# Editing a nanobody against a YlxR family protein

The target is a YlxR family protein from Chloroflexota.

Target sequence: MAPKRRRGKHIPQRTCIGCRTVSSKWEMIRVVRTPDGVRVDPTRRLPGRGAYVHANRACWEAAFKRRAFAHALRTTLTQEDIQHLRAFMETLPHEPVNDATQTPTEQGG

Starting nanobody, numbered sequentially rather than by an antibody scheme: EVQLVESGGGLVQPGGSLRLSCAASGFNFRYIAMSWVRQAPGKGLEWIGRIYFNGETDYNPSLKSLVTISRDNSKNTLYLQMNSLRAEDTATYYCAKEVPVVSSGGRYSYGPDYWGQGTTVTVSS

The predicted pose of the binder on its target:
Amino acid sequence: MAPKRRRGKHIPQRTCIGCRTVSSKWEMIRVVRTPDGVRVDPTRRLPGRGAYVHANRACWEAAFKRRAFAHALRTTLTQEDIQHLRAFMETLPHEPVNDATQTPTEQGG
Amino acid sequence: EVQLVESGGGLVQPGGSLRLSCAASGFNFRYIAMSWVRQAPGKGLEWIGRIYFNGETDYNPSLKSLVTISRDNSKNTLYLQMNSLRAEDTATYYCAKEVPVVSSGGRYSYGPDYWGQGTTVTVSS
């Protein structure tokens, strides 16, 4: 395996705490520990220690089964934290969305 | 079943202000990103902006100074405030429920999942 040439990367990499594969952090949803609890950080603007999970239910369910959120964020999840994270997981597709890039087509209702 | 119902459109004079509403039901609004899009007569769709479930917003740079998107999670309602309206702002305005999407380039983003029927704003004297 060839060693890395330069120290600086163009796109930061993170490990998904669900499936344990390395991806660009831009492919994943950030979850962060805040003084008010553990929160999903959809814009990646919140300060603090973050954990990254792919935007699908399979990776989130794996993260719950591994108790990966608490471990990665070095904190204990309250029941409220778990409720928020699970409610957010329920908004995600069960499987990764088809890789076909959506043209900017849309439908008026 | 998902329903999005826009309201608050109508006739407004140039320079005026208007607030549109989007009543949402059939999904957990609190955790869903929402957006506004508009279509002027005979034109294509123009993205206005998105509000995330935590209240953060992203706007079309060309409209950022004219619009404000907000949400009230206790009422399951999305809002679009528009100021200093001009004739070119005449359009049908739609709200959309968005879902996470991963493109073939690997970047996670959001895209519309369901659209409302729209509300029409006419800016004329």
């Amino acid at each position: 395996m060839a060693p890395k040439r330069r120290r600086g990367k163009h796109i930061p990499q993170r490990t998904c705490i669900g499936c344990r594969t390395v991806s660009s952090k831009w492919e994943m949803i950030r979850v962060v520990r805040t003084p008010d609890g553990v929160r999903v950080d959809p814009t990646r603007r919140l300060p603090g220690r973050g954990a990254y999970v792919h935007a699908n239910r399979a990776c989130w369910e794996a993260a719950f089964k591994r108790r990966a959120f608490a471990h990665a964020l070095r904190t204990t999840l309250t029941q409220e934290d778990i409720q928020h994270l699970r409610a957010f997981m329920e908004t995600l597709p069960h499987e990764p969305v088809n890789d076909a890039t959506q043209t900017p087509t849309e439908q008026g209702g | 079943e998902v329903q999005l119902v826009e309201s608050g459109g109508g006739l407004v004079q140039p320079g005026g202000s208007l607030r549109l509403s989007c009543a949402a039901s059939g999904f957990n609004f609190r955790y869903i990103a929402m957006s506004w899009v508009r279509q002027a007569p005979g034109k294509g769709l123009e993205w206005i902006g998105r509000i995330y479930f935590n209240g953060e917003t992203d706007y079309n740079p060309s409209l950022k100074s004219l619009v404000t998107i907000s949400r009230d999670n206790s009422k399951n309602t999305l809002y679009l405030q528009m100021n200093s309206l001009r004739a070119e702002d005449t359009a049908t305005y739609y709200c959309a429920k968005e879902v996470p999407v991963v493109s073939s380039g690997g970047r996670y983003s959001y895209g519309p999942d369901y659209w409302g029927q729209g509300t029409t704003v006419t800016v004329s004297s």

All structures and outcomes here are computed, not measured, with each edit's effect inferred from a prediction of the interface.

## 1. Ile32Thr/Phe53Ala

In the starting binder, Ile32 of CDR1 rests against the target's Thr91, and Phe53 of CDR2 covers the target's Val40, Pro42 and Phe88. With both replaced, the variant ranks far worse than the start, which remains the running best.

No reliable complex is predicted. Alanine probably leaves the hydrophobic patch uncovered, though the more polar threonine may share the blame.

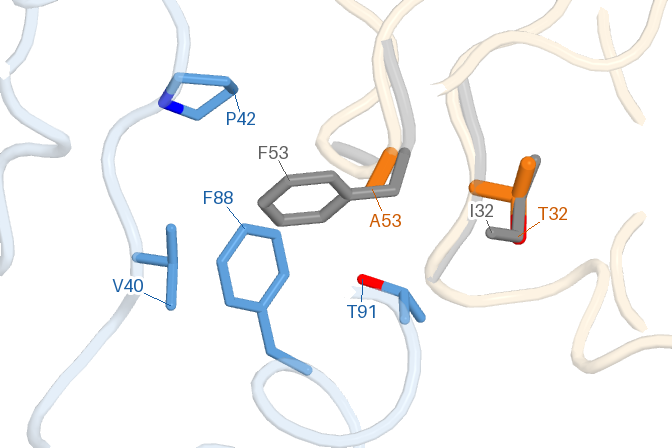
Ile32Thr/Phe53Ala laid onto the earlier pose, with old side chains in gray, new ones in orange, and target Val40, Pro42, Phe88 and Thr91 in blue. Each close-up shows one of several predicted models, with close polar atoms joined by dashes; the text counts only contacts that most of the models share.

## 2. Tyr31Phe

This edit removes the hydroxyl from CDR1's Tyr31, which hydrogen-bonds to target His84 and lies against His84, Ala87 and Phe88 on the same helix. Predicted binding is reduced.

Phenylalanine keeps only the Ala87 contact, and binder Ser104 loses a backbone hydrogen bond to target Asp99. In this pose, the hydroxyl may help seat the ring along the helix.

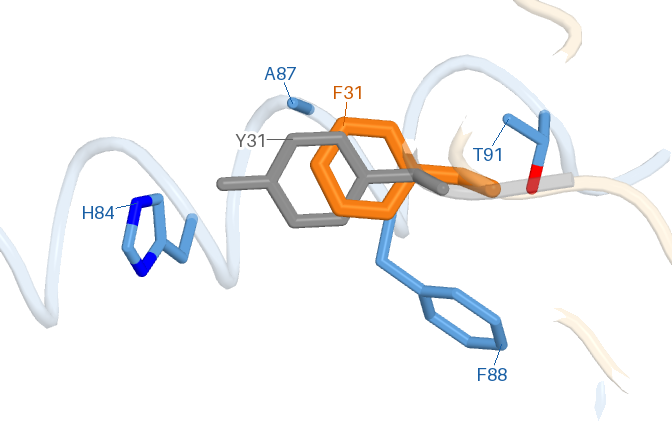
Tyr31Phe beside target His84, Ala87, Phe88 and Thr91.

## 3. Tyr31Leu/Ser103Arg

Leucine replaces Tyr31 on that target helix, while arginine replaces CDR3's Ser103, which only grazes target Asp99. The variant ranks about level with the running best and is not kept.

Leu31 reaches only target Ala87. Arg103 forms a salt bridge with Asp99, although the binder's Ser104 bond to that residue disappears. A gain in charge pairing may be offsetting a loss at the helix.

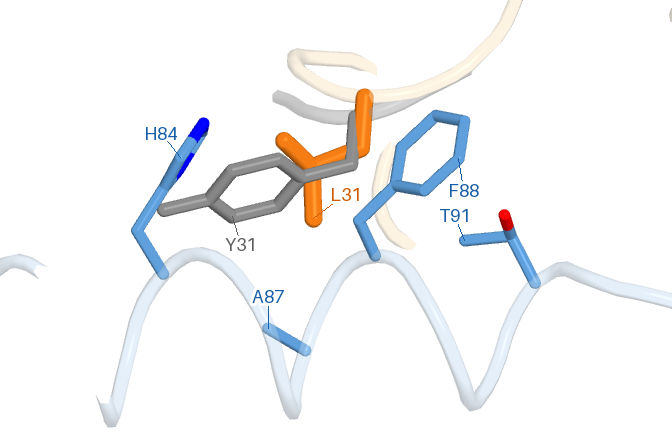
Tyr31Leu with target His84, Ala87, Phe88 and Thr91.

## 4. Tyr52Lys/Tyr108Trp

Tyr52 in CDR2 leans on target Pro42 and Thr43. Tyr108 in CDR3 makes a backbone-to-backbone hydrogen bond with target Trp26 and touches the target's Glu27, Met28, Ile29, Arg44 and Ala55. Changing both tyrosines is computed to be strongly unfavorable.

The binder can no longer be placed with confidence. Lysine gives up a flat ring that suits proline, and tryptophan needs more room, but this pair cannot separate the two effects.

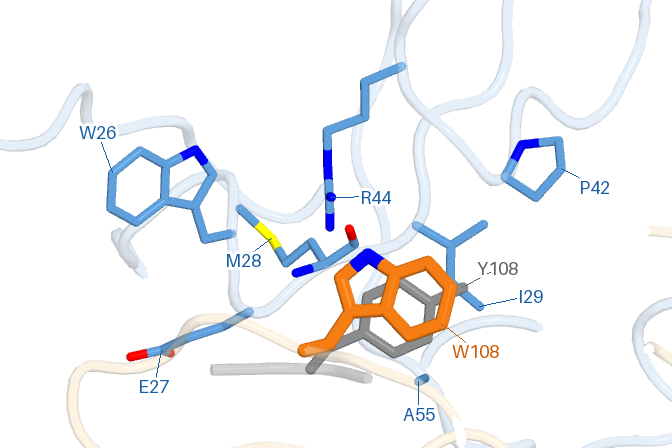
Tyr108Trp overlaid on the earlier pose, among target Trp26, Glu27, Met28, Ile29, Pro42, Arg44 and Ala55.

## 5. Phe53Leu/Glu56Thr

Both edits fall in CDR2. Phe53 covers the target's Val40, Pro42 and Phe88. Glu56 hydrogen-bonds to target Thr43 and forms a salt bridge with target Arg45, despite sitting near the target's negative Asp41. The variant underperforms badly in silico.

There is no dependable pose to inspect. Leucine preserves hydrophobic character, whereas threonine is short and uncharged, so losing the salt bridge is one plausible cause.

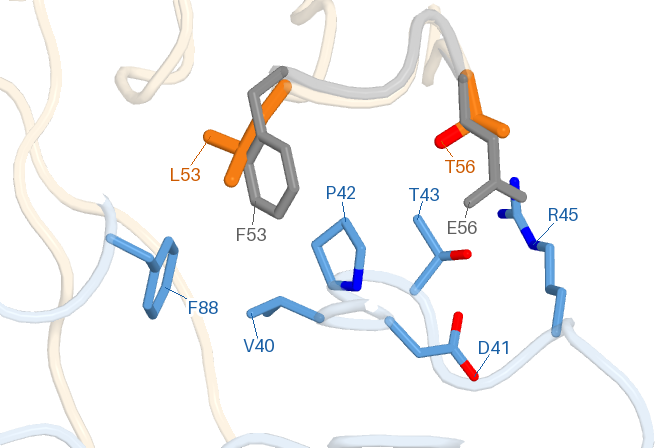
Phe53Leu/Glu56Thr on the earlier pose, with target Val40, Asp41, Pro42, Thr43, Arg45 and Phe88.

## 6. Phe53Arg

Here arginine alone replaces the binder ring that sits on target Val40, Pro42 and Phe88. The variant is predicted to bind far worse.

Its placement on the target is uncertain. All of those target side chains are nonpolar, so they would probably offer little compensation for stripping water from a charged group.

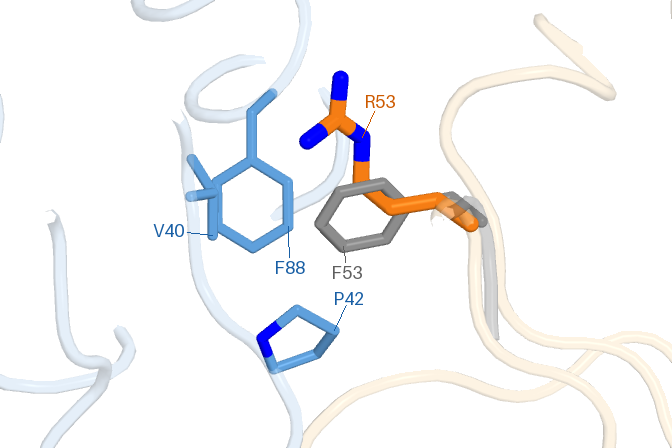
Phe53Arg superimposed on the earlier pose, facing target Val40, Pro42 and Phe88.

## 7. Arg30Gln/Arg107Glu

Arg30 in CDR1 just brushes target His84, and Arg107 in CDR3 lies against target Trp26. Neutralizing the first and reversing the charge of the second sharply reduces predicted binding.

No convincing complex emerges. Arginine often sits well on a tryptophan ring, while glutamate suits it less and might be repelled by the target's neighboring Glu27. A contribution from Arg30Gln cannot be excluded.

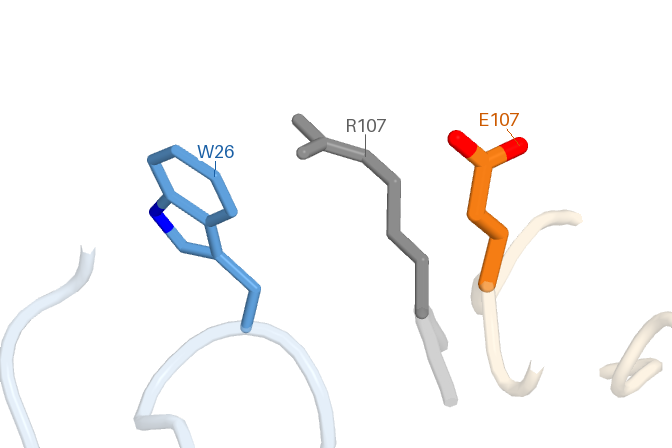
Arg107Glu laid onto the earlier pose next to target Trp26.

## 8. Glu56Arg

This edit reverses the charge of binder Glu56, which contacts target Thr43 and Arg45 and lies close to target Asp41. It ranks far below the running best.

The prediction yields no trustworthy pose. Arginine could in principle pair with Asp41, but the result suggests that Arg45 is the more important neighbor, with an attraction turned into a repulsion. Extra bulk may also hurt.

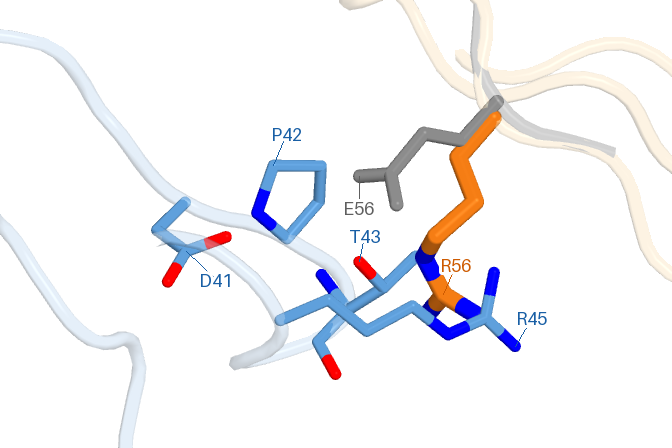
Glu56Arg on the earlier pose, near target Asp41, Pro42, Thr43 and Arg45.

## 9. Glu56Gln/Arg107Leu

Glutamine keeps the shape of Glu56 without the charge that pairs with target Arg45, and leucine replaces Arg107 against target Trp26. The variant is predicted to bind worse, so the start is still the running best.

Gln56 retains the hydrogen bond to target Thr43, and Leu107 still touches Trp26. The salt bridge from position 56 is gone, as is the bond from binder Ser104 to target Asp99. The missing charge is a likely contributor, though it is not isolated.

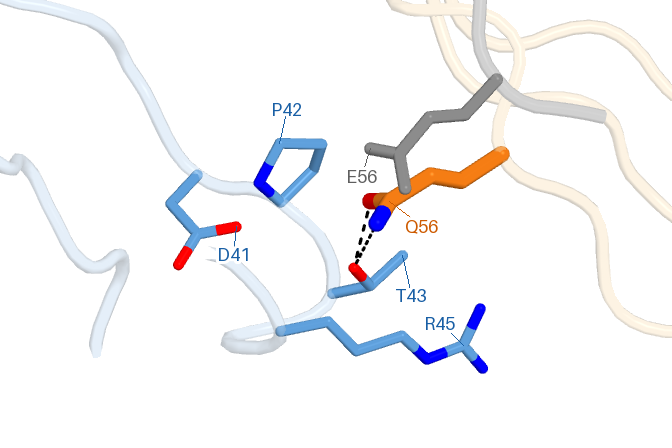
Glu56Gln with target Asp41, Pro42, Thr43 and Arg45.

## 10. Phe53Leu

Leucine now replaces Phe53 on target Val40, Pro42 and Phe88 with no accompanying edit. Predicted binding improves, and this variant becomes the running best.

Leu53 touches the same residues. Elsewhere, binder Ser104 loses its bond to target Asp99 and binder Arg107 comes near the positive target Arg44, so the contacts do not explain the gain. A smaller, branched side chain may simply fit better. The result also points to Glu56Thr as the problem in variant 5.

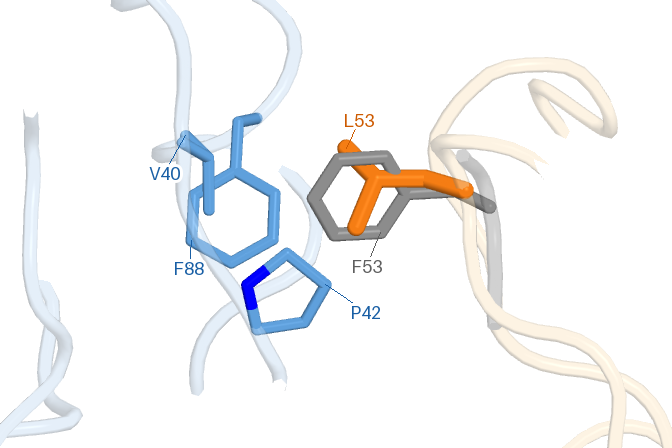
Phe53Leu against target Val40, Pro42 and Phe88.

## 11. Arg107His/Tyr108His

Two CDR3 neighbors become histidine. Arg107 touches target Trp26 and sits near target Arg44, while Tyr108 bonds to the Trp26 backbone and contacts the target's Glu27, Met28, Ile29 and Arg44. The pair ranks far worse than the running best.

No pose is predicted with confidence. Histidine is smaller and more polar than tyrosine and shorter than arginine, so the loop may cover this surface poorly.

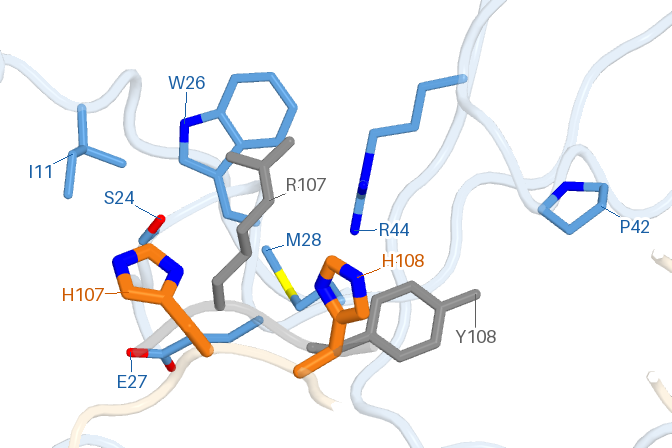
Arg107His/Tyr108His overlaid on the earlier pose, with target residues including Trp26, Glu27, Met28, Pro42 and Arg44.

## 12. Tyr31Glu

Glutamate takes the place of binder Tyr31, which still hydrogen-bonds to target His84 and rests on target Ala87 and Phe88. The edit is computed to be highly unfavorable.

The modelled complex is unreliable. Although glutamate can accept a hydrogen bond from histidine, it probably puts a charge where the helix presents mostly nonpolar surface.

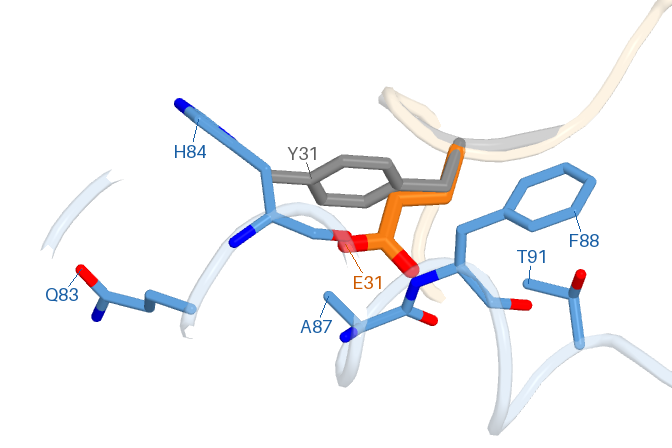
Tyr31Glu on the earlier pose, beside target Gln83, His84, Ala87, Phe88 and Thr91.

## 13. Tyr31Phe/Pro100Ile

Tyr31 gives up the hydroxyl that bonds to target His84, and isoleucine replaces CDR3's Pro100, which touches target Leu92. The variant outperforms the running best in silico, and both edits are carried forward alongside Leu53.

The binder shifts. Phe31 now contacts target His84, Ala87 and Phe88, Ile100 meets target Pro93, and binder Arg107 and Tyr108 draw away from target Arg44. Since Tyr31Phe alone ranks worse in variant 2, replacing proline may be what lets the binder settle differently, but the background has changed too.

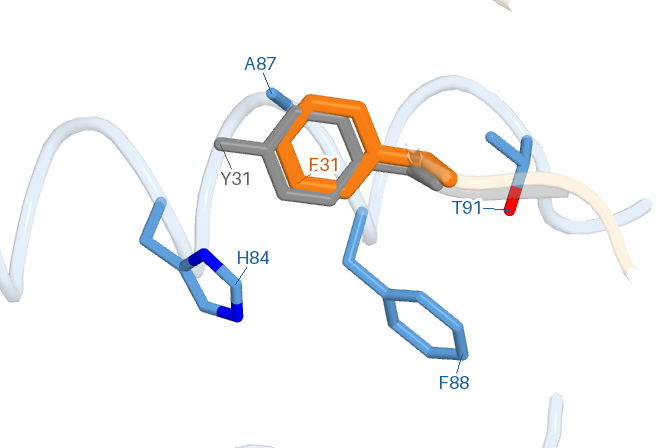
Tyr31Phe alongside target His84, Ala87, Phe88 and Thr91.

## 14. Ile100Tyr

Binder Ile100, resting against target Pro93, is exchanged for a larger aromatic residue. Predicted binding drops steeply.

In a shifted pose, Tyr100 reaches target Ile29, Ala55 and Leu92, while binder Tyr108 loses Ile29. The two tyrosines appear to compete for the same space. A residue can gain contacts while the interface as a whole suffers.

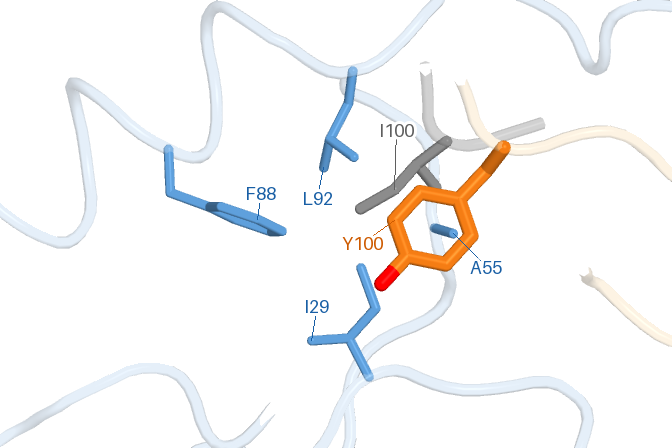
Ile100Tyr with the old binder laid onto the new pose, showing target Ile29, Ala55, Phe88 and Leu92.

## 15. Glu56Asp/Thr57Ile

In CDR2, aspartate shortens Glu56, the partner of target Thr43 and Arg45, and isoleucine replaces Thr57, which scarcely reaches Arg45. Predicted binding is essentially unchanged, and neither edit is kept.

Asp56 holds the Thr43 hydrogen bond and remains near target Asp41, but loses the salt bridge. Ile57 makes a backbone hydrogen bond to Arg45. That bond, along with the retained negative charge, may compensate.

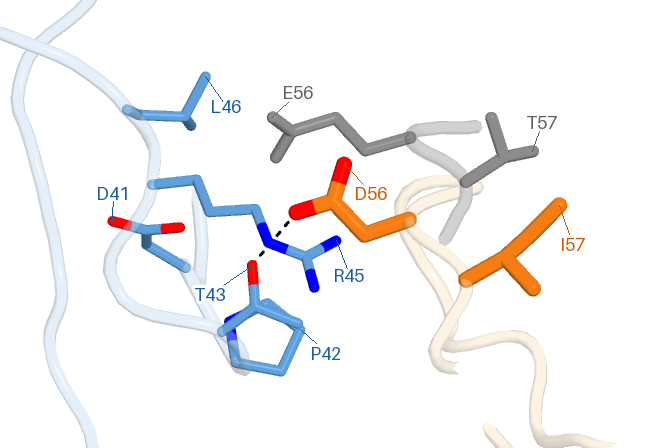
Glu56Asp/Thr57Ile with target Asp41, Pro42, Thr43, Arg45 and Leu46.

## 16. Tyr52Phe/Arg107Tyr

Binder Tyr52, on target Pro42 and Thr43, loses its hydroxyl, while binder Arg107, on target Trp26, becomes aromatic. The variant ranks far worse.

Without a credible pose, the cause stays open. The hydroxyl may matter more than its contacts suggest, or a rigid ring may not fit where flexible arginine does.

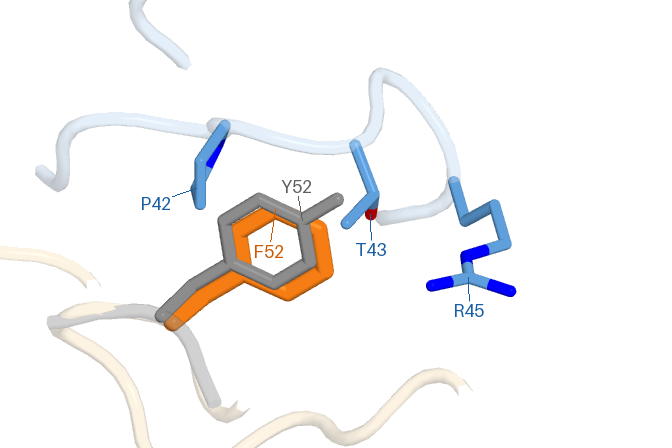
Tyr52Phe superimposed on the earlier pose, by target Pro42, Thr43 and Arg45.

## 17. Phe31Tyr/Tyr108Trp

Binder Phe31, against target His84, Ala87 and Phe88, reverts to tyrosine. Tryptophan replaces Tyr108, which at this point touches target Glu27, Met28, Ile29 and Ala55. The variant is predicted to bind better and becomes the running best.

The pose shifts again. Trp108 keeps those contacts, adds target Pro42, restores the backbone pairing with target Trp26 and hydrogen-bonds to the Met28 backbone. Tyr31 touches His84 and Ala87 without its original hydrogen bond, and binder Glu56 settles against target Arg45. The larger ring system looks like the main contributor, although neither edit is tested alone.

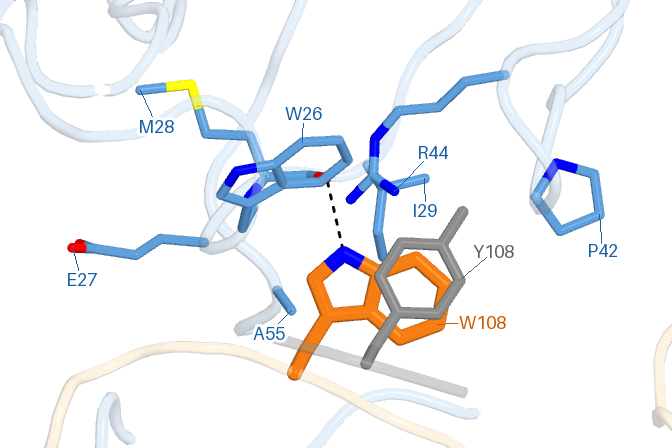
Tyr108Trp among target Trp26, Glu27, Met28, Ile29, Pro42, Arg44 and Ala55.

## 18. Tyr31Phe/Ile100Val

Both edits trim a binder side chain: Tyr31, on target His84 and Ala87, and Ile100, now on target Phe88 and Leu92. The variant ranks about the same, leaving the running best in place.

With another shift in pose, Phe31 picks up Phe88, while Val100 leaves it and contacts target Leu92 and Pro93. The nonpolar contacts seem to be redistributed with little net effect.

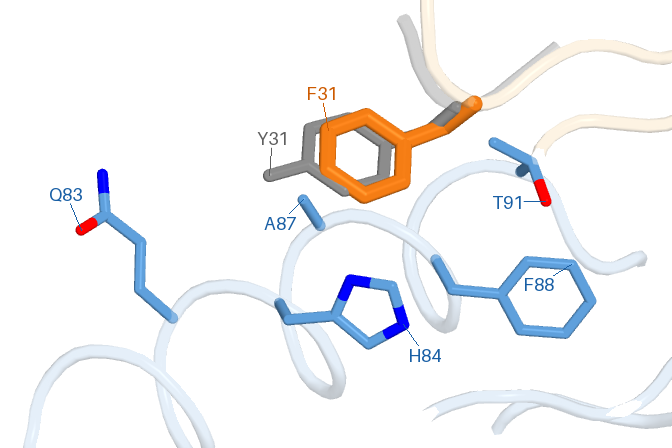
Tyr31Phe near target Gln83, His84, Ala87, Phe88 and Thr91.

## What this target wants from a binder

The best design overall is variant 17, which carries Phe53Leu/Pro100Ile/Tyr108Trp relative to the start. It ranks far better than the starting nanobody, and its interface is predicted with confidence.

Final sequence: EVQLVESGGGLVQPGGSLRLSCAASGFNFRYIAMSWVRQAPGKGLEWIGRIYLNGETDYNPSLKSLVTISRDNSKNTLYLQMNSLRAEDTATYYCAKEVIVVSSGGRWSYGPDYWGQGTTVTVSS

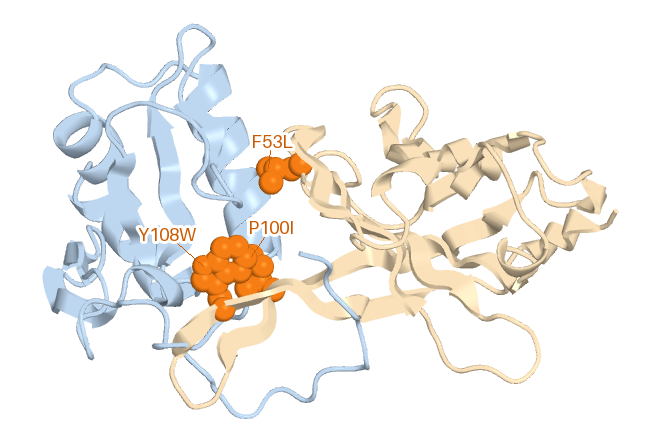
The whole final complex, with the target in pale blue, the binder in pale orange and side chains that differ from the start as orange spheres.

The predictions favor nonpolar side chains of matching size: leucine at binder position 53 for the target's Val40, Pro42 and Phe88, and a branched residue such as isoleucine at 100 near target Leu92. They favor a large aromatic at 108, where the best design's tryptophan combines broad contact with hydrogen bonds to the target backbone. At binder position 31, tyrosine or phenylalanine can cover the helix around target Ala87, depending on the other residues.

Around target Thr43 and Arg45, the predictions favor an acidic CDR2, with binder Glu56 and Asp58 both pairing with that arginine. Binder Tyr52 and Arg107 are worth keeping, since every variant that changes either ranks lower, although always with a second edit present.

The changes to avoid, by these predictions, are arginine at 53 or 56, glutamate at 31 and a bulky ring at 100. Paired edits also argue against removing the charge at 56 or shrinking the ring at 108.